Researcher: The target is ribosomal RNA small subunit methyltransferase G from Microthrixaceae, possibly just one domain of it, and the binder is an 87-residue minibinder.

Target sequence: MTDRFELDGDQIQSMLEVLGDAQSLGFLGQGPVERHIDHALGFAEAWSDARPVLAPARIADLGSGGGVPGLVLAVVTEAHLLLIDGKSKRTDWLAEAAWRLGVQSRVTVLNRPAEEVGQDPEWRGTCDVVVARSFAGPAPTAECAAGLVQRGGVVVVSEPPEVTDRWNALAAAPLGFGPALLVDLPGGHYAVLIARDEPLESRFPRTWAAQKKRPLFGL

Starting binder: MKRHNLTPEQAYLAMILVRFGLRLTMRYAPDDEEAKKLYKELEGLYEKQRKGEKLTEEEKKRQDYIRERLKEKRKEMRRRLRERQRR

Co-folded model of the target and the binder:
Amino acid sequence: MTDRFELDGDQIQSMLEVLGDAQSLGFLGQGPVERHIDHALGFAEAWSDARPVLAPARIADLGSGGGVPGLVLAVVTEAHLLLIDGKSKRTDWLAEAAWRLGVQSRVTVLNRPAEEVGQDPEWRGTCDVVVARSFAGPAPTAECAAGLVQRGGVVVVSEPPEVTDRWNALAAAPLGFGPALLVDLPGGHYAVLIARDEPLESRFPRTWAAQKKRPLFGL
Amino acid sequence: MKRHNLTPEQAYLAMILVRFGLRLTMRYAPDDEEAKKLYKELEGLYEKQRKGEKLTEEEKKRQDYIRERLKEKRKEMRRRLRERQRR
């Protein structure tokens, strides 16, 4: 069994190869794989700034793509990772990658729209943490995450550099989040959304078409 | 893995993971001064490898010792976290 906070050289090599292959397949952006890993670890650092997050039992990764941050978090935590992506080529890759990394027993890959998963009683409200990198704009990301995160849980969204006001209307939206906390770390920039204890209305998350047509905040 | 033949890229990834382990120690076992010192020393050894330097035989043995000692500390930290999560 792998020590989740320390990797041996074979595990380090496997992570570099797996994420490098994700880049070759077009599922992960160009650049040094080490930067993607550092960025992924920044999600865990960011949720630690919000409220004491007990060792999370389940983390959902919205639009997981090439597996960052989700696969990295599967390697370095004890959590069950729910990797969600709507494209079968990406979810086939994620399943293979989880096997190659030796984390397949703690990874569930779902080839389904995120808003569908957030309405599914099996998954709705079950995640201690939800993470998203380049999933969608702020309103659809918050809405899809709201369906998955448990009350009192945490959502972490990667932020582009030098964009600071995307979340100002979040707290007024009917998604049960407080004001976003903006966190800058060596690995990247993040917005942290804390789900309050109020139950989420059953109509959320709405269909993707509704989210695009009438986002709950922003434009 | 070859225990002590990391490429610079592998050593940099190892440093990232060591820094992450230190941050978790600071959060969940902040009074463990030994763990904090060992993580900082281990980071320094990986920094040498990231720069392309070879570790001495003494440094290789020290690296192995620190890794094993920190592994034991992480097991204890996980045990304590699981106990806190029980209801």

What is the site like?

Modeller: The target offers an acidic N-terminal loop and neighbouring helices, where Phe5, Leu7, Ile12, Leu16, Ile37 and Leu41 form a hydrophobic patch bordered by carboxylates. The binder lays helix 1 along that patch, while its helix 3 faces the loop. All structures and outcomes here are computed predictions, without experimental confirmation.

Researcher: Take Ile16Lys, in binder helix 1, where isoleucine rests against target Glu34 and Asp38. Is this mutant a tighter or looser binder than the starting design?

Modeller: Neither; predicted affinity is about the same, so the start remains the running best. Lysine forms a salt bridge with target Asp38 but leaves Glu34, and helix 3 loses salt bridges, which may cancel the gain.

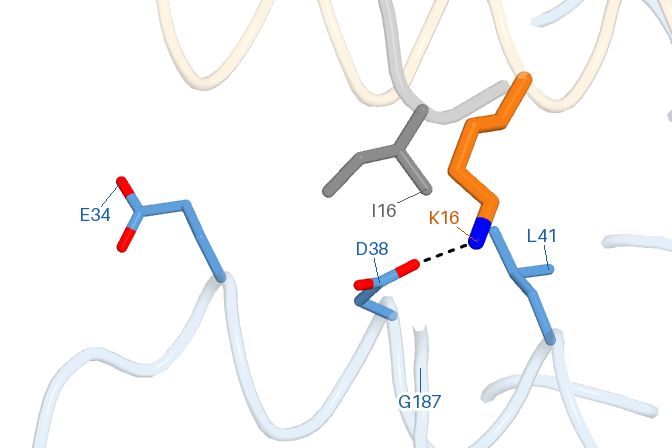
Ile16Lys, with the old side chain gray, the new one orange, and target residues including Glu34, Asp38 and Leu41 blue. Here and below, any dashes link polar atoms that lie close in one sampled model; some don't hold up in repeat predictions, and the text doesn't count them.

Researcher: Leu13Val and Ala14Arg come together in helix 1. The leucine contacts target Ile12, Leu16 and Ile37, while the alanine grazes Ile12. True or false: this mutant and the running best bind about equally?

Modeller: False; it is predicted to bind better and becomes the running best. Valine keeps target Ile12 and Ile37, while arginine meets Ile12 and hydrogen-bonds to the Leu7 backbone. Binder Tyr12 also gains a hydrogen bond to target Asp38. This pair alone cannot tell us which edit helps.

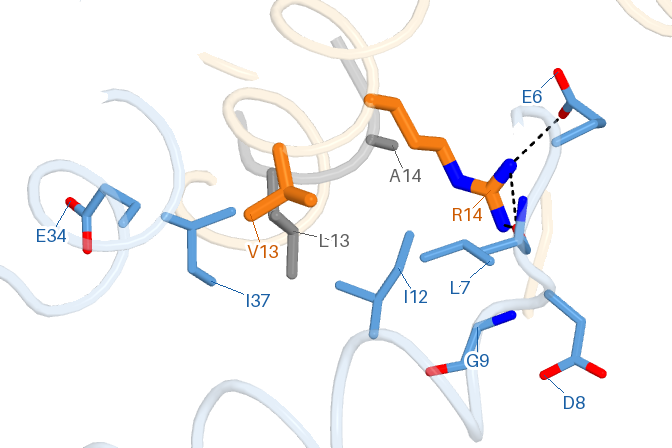
Leu13Val and Ala14Arg beside target Leu7, Ile12 and Ile37.

Researcher: Arg14Ala removes that arginine from target Leu7 and Ile12. Does the mutant lose or gain affinity?

Modeller: It gains predicted affinity and is carried forward. Alanine hardly reaches target Ile12, but binder Val13 now contacts target Leu16. Only Leu13Val separates this design from the start, so valine earns the credit. Small side chains at both positions probably let the helix settle more comfortably on the hydrophobic patch.

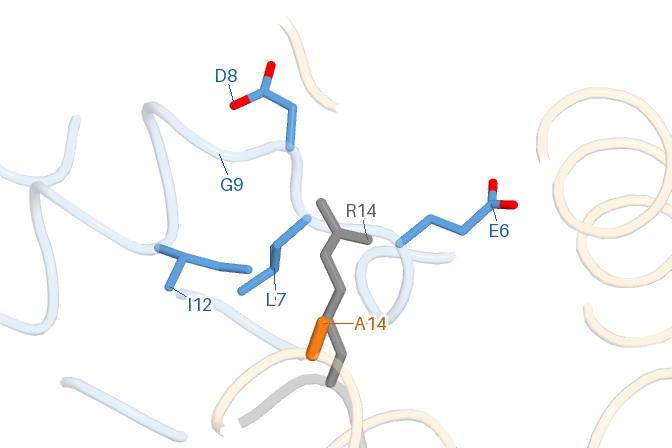
Arg14Ala beside target Leu7, Asp8, Gly9 and Ile12.

Researcher: Consider Gln10Met with Leu24Phe, both in helix 1. The glutamine lies on target Ile12 and hydrogen-bonds to Gln13; the leucine touches target Phe5 and Leu54. Tighter or looser than the running best?

Modeller: Looser, by prediction, so neither edit stays. Methionine contacts target Gly9, Ile12 and Gln13 without the hydrogen bond, and phenylalanine only brushes Phe5 and Ser48. Either the missing polar bond or the poorer packing could be responsible.

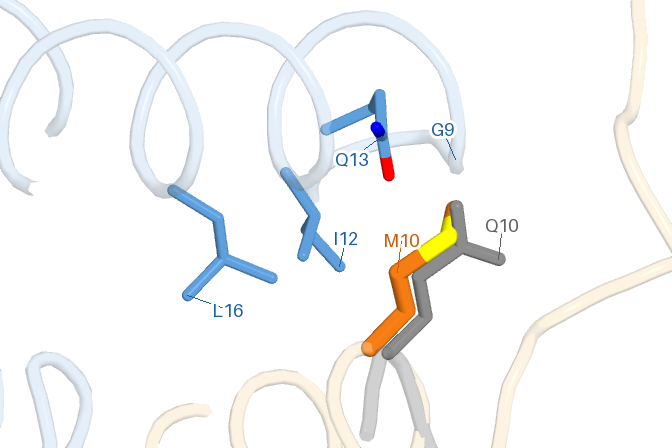
Gln10Met beside target Gly9, Ile12, Gln13 and Leu16.

Researcher: Arg67Gln neutralizes a helix 3 residue that leans on target Glu6. Suppose I claim binding stays about equal?

Modeller: The predictions agree, and the running best stands. Glutamine also touches target Glu6. The arginine has no salt bridge there in this design, which may be why its charge is dispensable.

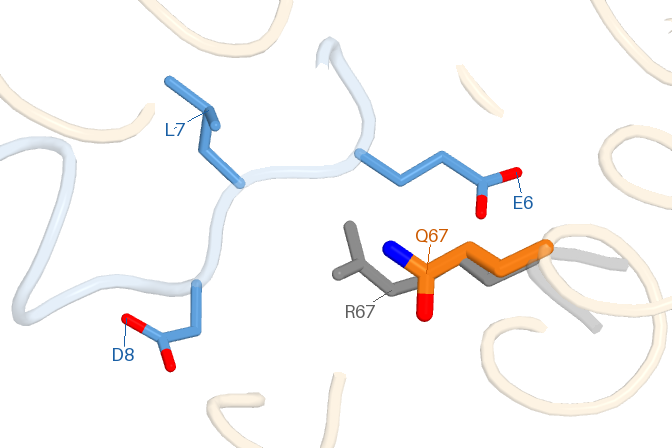
Arg67Gln beside target Glu6, Leu7 and Asp8.

Researcher: Arg84Leu sits near the end of helix 3, where arginine has no stable contact with the target. Is affinity lost or gained?

Modeller: Neither, as modelled, so the edit is left behind. Leucine finds no lasting partner either, suggesting this position lies outside the working interface.

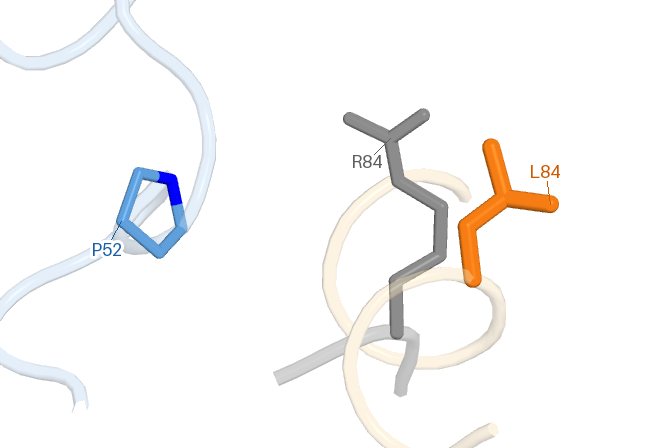
Arg84Leu with target Pro52.

Researcher: In helix 1, Ile16Val accompanies Arg23Lys. The isoleucine touches target Glu34 and Asp38; the arginine touches target Pro186 and forms a salt bridge with Glu45. Is the mutant tighter or looser?

Modeller: Neither; computed affinity roughly matches the running best, which stays. Valine contacts target Asp38 and Leu41, and lysine pairs with Glu45 and Asp49. Both edits preserve side-chain character, and the new contacts may be offset by packing lost at binder Val13 and Phe20.

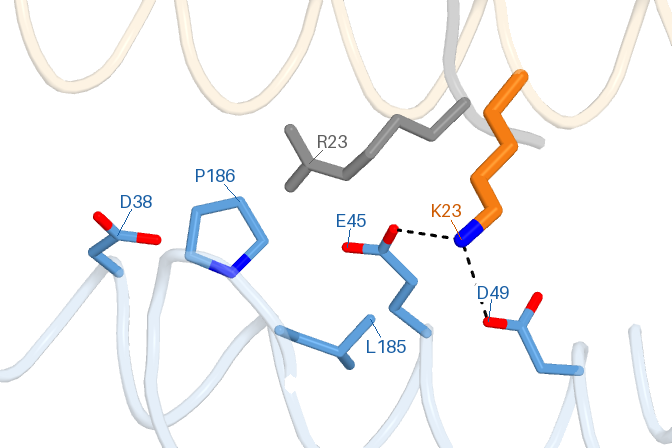
Arg23Lys beside target Glu45, Asp49 and Pro186.

Researcher: Arg74Ile replaces a helix 3 arginine that lies against target Phe5 and forms salt bridges with Asp3 and Glu6. About equal binding, true or false?

Modeller: True in the prediction, leaving the running best unchanged. Isoleucine sits against target Thr2 and Phe5, while binder Arg78 takes up the bridge to target Asp3. Retained packing and that substitute partner plausibly compensate.

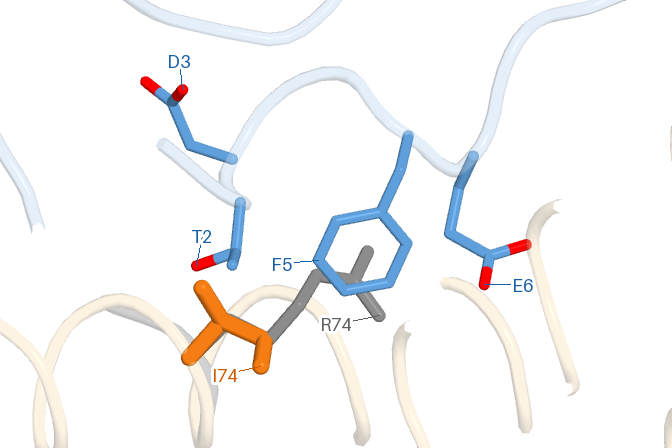
Arg74Ile beside target Thr2, Asp3, Phe5 and Glu6.

Researcher: Now Leu17Trp with Met77Asn. The leucine, in helix 1, contacts target Leu7 and Leu41; the methionine, in helix 3, skims target Leu54. Does affinity fall or rise?

Modeller: Predicted affinity falls sharply, and both edits are dropped. Tryptophan reaches target Phe5, Leu7, Met15, Leu41 and Val76, while asparagine scarcely meets target Met1. Binder Arg74 loses its salt bridge to target Glu6. The bulky ring may disturb the surrounding fit despite touching more residues, though its effect cannot be separated from the asparagine's.

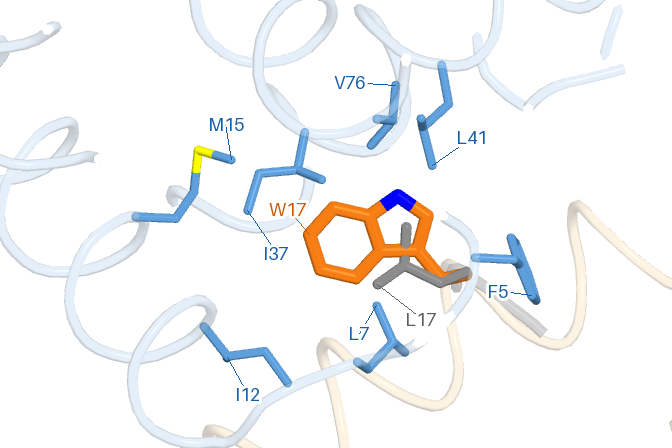
Leu17Trp among target Phe5, Leu7, Met15, Leu41 and Val76.

Researcher: Arg78Glu and Gln85Tyr both alter helix 3. The arginine forms a salt bridge with target Glu78, and the glutamine just reaches target Pro52. Tighter or looser?

Modeller: Neither is predicted, so the running best holds. The new glutamate rests on target Leu54 and the tyrosine on Pro52. That packing might balance the lost bridge, or the bridge may matter little.

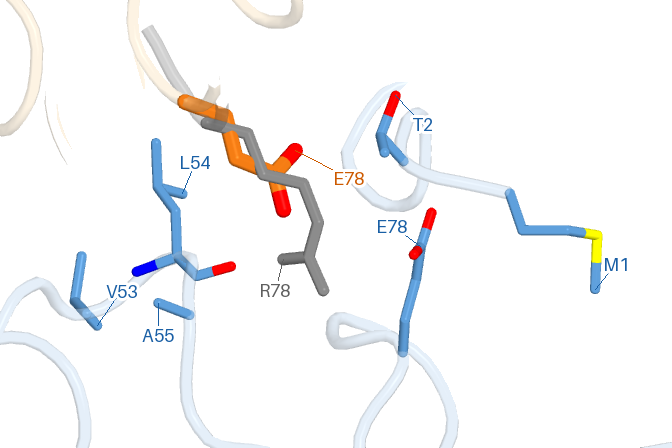
Arg78Glu beside target Val53, Leu54, Ala55 and Glu78.

Researcher: Then take Arg78Glu alone, replacing the same partner of target Glu78. Is it true that binding stays about equal?

Modeller: True, as computed, and the edit is not kept. Glutamate hydrogen-bonds to target Thr2 and the Asp3 backbone, although it sits near Asp3's negative charge. The reversal is tolerated without the tyrosine, suggesting that the original bridge is dispensable.

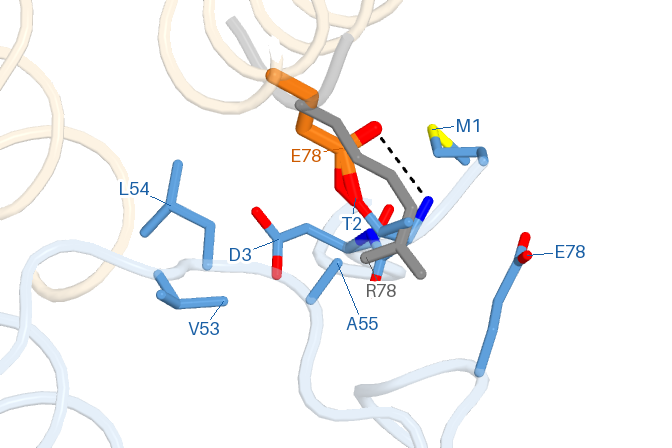
Arg78Glu beside target Thr2, Asp3, Leu54 and Glu78.

Researcher: Arg67Lys shortens the helix 3 side chain resting on target Glu6. Does the mutant lose or gain affinity?

Modeller: Neither gain nor loss is predicted, so arginine stays. Lysine preserves both the positive charge and the contact with target Glu6, which probably makes it an even exchange.

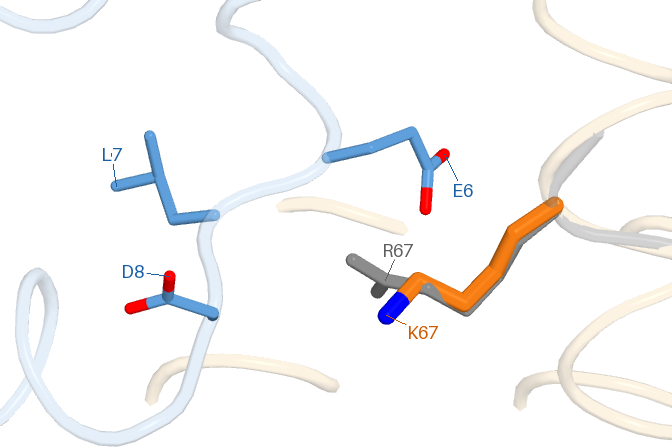
Arg67Lys beside target Glu6, Leu7 and Asp8.

Researcher: Arg3Asn lies in the binder's N-terminal loop, where arginine touches target Asp8. Is this mutant tighter or looser than the running best?

Modeller: Tighter, by prediction, and it becomes the running best. Asparagine keeps the target Asp8 contact and hydrogen-bonds to the backbone of Leu7 and Gly9. Its short amide seems well placed to fasten the loops together. Target Glu6 also gains a hydrogen bond from binder Tyr46, in helix 2, while losing its bridge to binder Arg74.

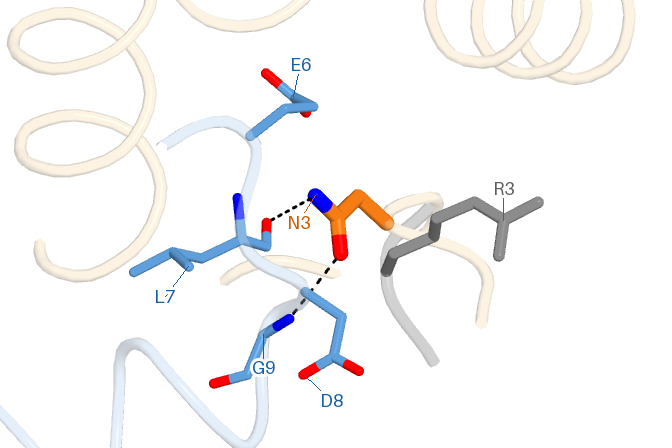
Arg3Asn beside target Glu6, Leu7, Asp8 and Gly9.

Researcher: Asn3Arg is paired with Arg67Leu. The asparagine holds that target backbone, and binder Arg67 now has a salt bridge to target Glu6. About equal binding, true or false?

Modeller: False; modelled binding is worse, and the pair is discarded. Arginine only grazes target Asp8, and leucine touches Glu6 without pairing with its charge. Binder Tyr46 loses its hydrogen bond too. Undoing the asparagine could explain the decline, so leucine's share is uncertain.

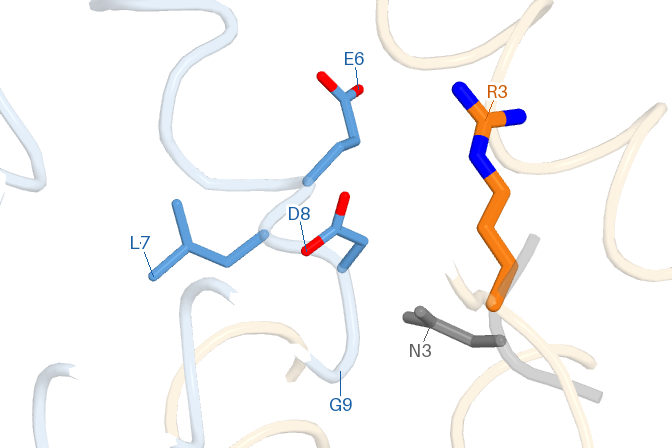
Asn3Arg beside target Glu6, Leu7, Asp8 and Gly9.

Researcher: Gln10Ala trims the helix 1 glutamine that contacts target Ile12 and hydrogen-bonds to Gln13. Is affinity lost or gained?

Modeller: It is predicted to be lost, so glutamine stays. Alanine still touches target Ile12 but cannot bond to Gln13, and binder Val13 and Phe20 shed some packing. The methionine mutant lacks the same bond, which supports a role for the amide.

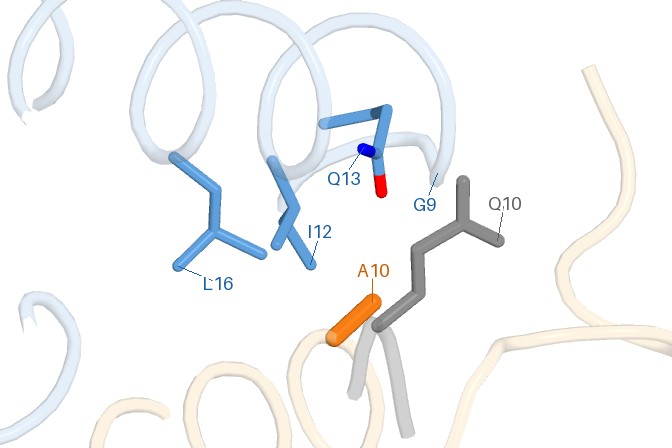
Gln10Ala beside target Gly9, Ile12, Gln13 and Leu16.

Researcher: What about Arg78Ile? In the running best, this helix 3 arginine only brushes target Met1 and Asp3. Tighter or looser?

Modeller: Neither; expected affinity is about level, and the running best remains. Isoleucine settles against target Met1 and Thr2. Positive, negative and hydrophobic side chains all fare similarly here, so the position appears permissive.

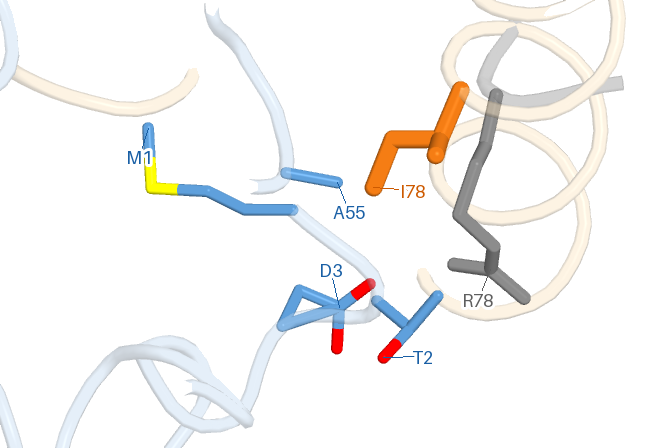
Arg78Ile beside target Met1, Thr2, Asp3 and Ala55.

Researcher: Arg67Glu reverses the charge of the helix 3 residue bridging to target Glu6. Would a claim of about equal binding hold?

Modeller: No; the mutant is predicted to bind worse and is set aside. Glutamate makes only faint contact with target Glu6, which also loses its bond to binder Tyr46. Since glutamine and lysine are tolerated in the earlier background, repulsion between carboxylates seems likelier than a strict need for arginine.

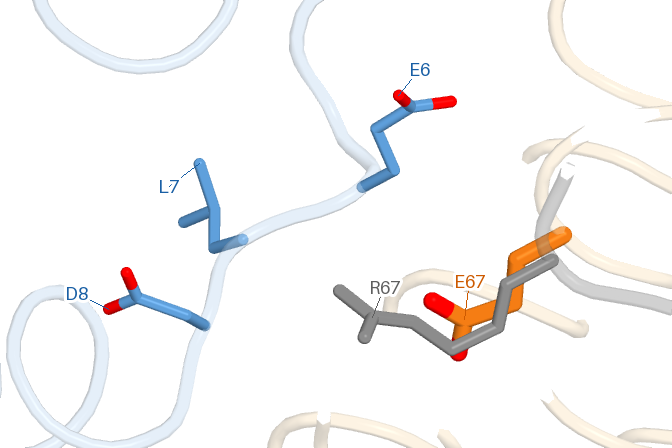
Arg67Glu beside target Glu6, Leu7 and Asp8.

Researcher: Asn3Glu comes with Arg74Ser. The loop asparagine touches target Asp8 and bonds to the Leu7 and Gly9 backbone; the helix 3 arginine rests on target Asp3 and Phe5. Does the mutant lose or gain affinity?

Modeller: It loses predicted affinity, and neither edit is kept. Glutamate has no consistent target contact, serine hardly reaches target Phe5 and Glu6, and binder Tyr46 again loses its bond. The acidic loop may repel glutamate, and serine may be too small to pack, but neither effect is isolated.

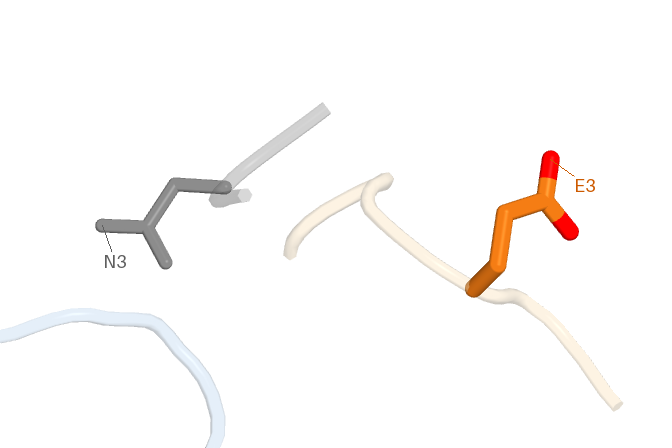
Asn3Glu, with the old binder laid onto the new pose and no target residue near enough to draw.

Researcher: Which design is best overall?

Modeller: The one carrying Arg3Asn and Leu13Val. It is predicted to bind far better than the start, and its interface is modelled with confidence.

Its sequence: MKNHNLTPEQAYVAMILVRFGLRLTMRYAPDDEEAKKLYKELEGLYEKQRKGEKLTEEEKKRQDYIRERLKEKRKEMRRRLRERQRR

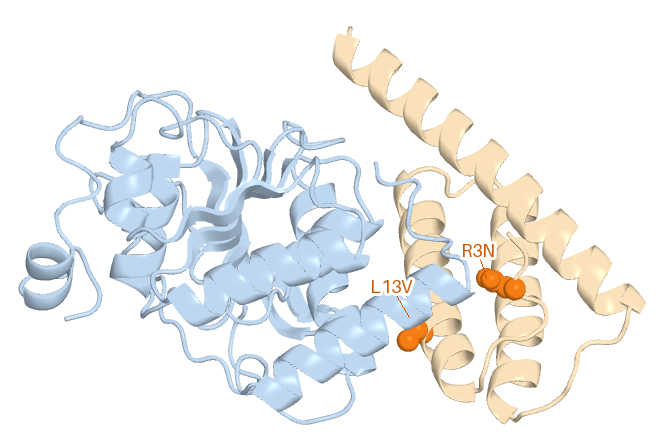
The final complex, with the target pale blue, the binder pale orange, and the Arg3Asn and Leu13Val side chains as orange spheres.

Researcher: So what does this target want from a binder?

Modeller: The predictions favor a hydrophobic face on helix 1 with carefully sized side chains. Binder Val13 suits target Ile12, Leu16 and Ile37 better than leucine does, and alanine beats arginine at binder position 14. Binder Leu17, Phe20 and Leu24 cover the region around target Phe5 and Leu41.

Around that face, they favor amides that can hydrogen-bond: binder Asn3 to the target loop's backbone, and binder Gln10 to target Gln13. Binder Arg23, Arg27 and Arg67 meet the acidic rim, but extra positive charge is no automatic gain, and binder positions 16, 78 and 84 tolerate quite different side chains.

They argue against a negative charge at binder position 67 and against losing the amide at position 3 or 10. Aromatic bulk at binder positions 17 and 24, serine at 74 and asparagine at 77 also deserve caution, although that evidence comes only from paired edits.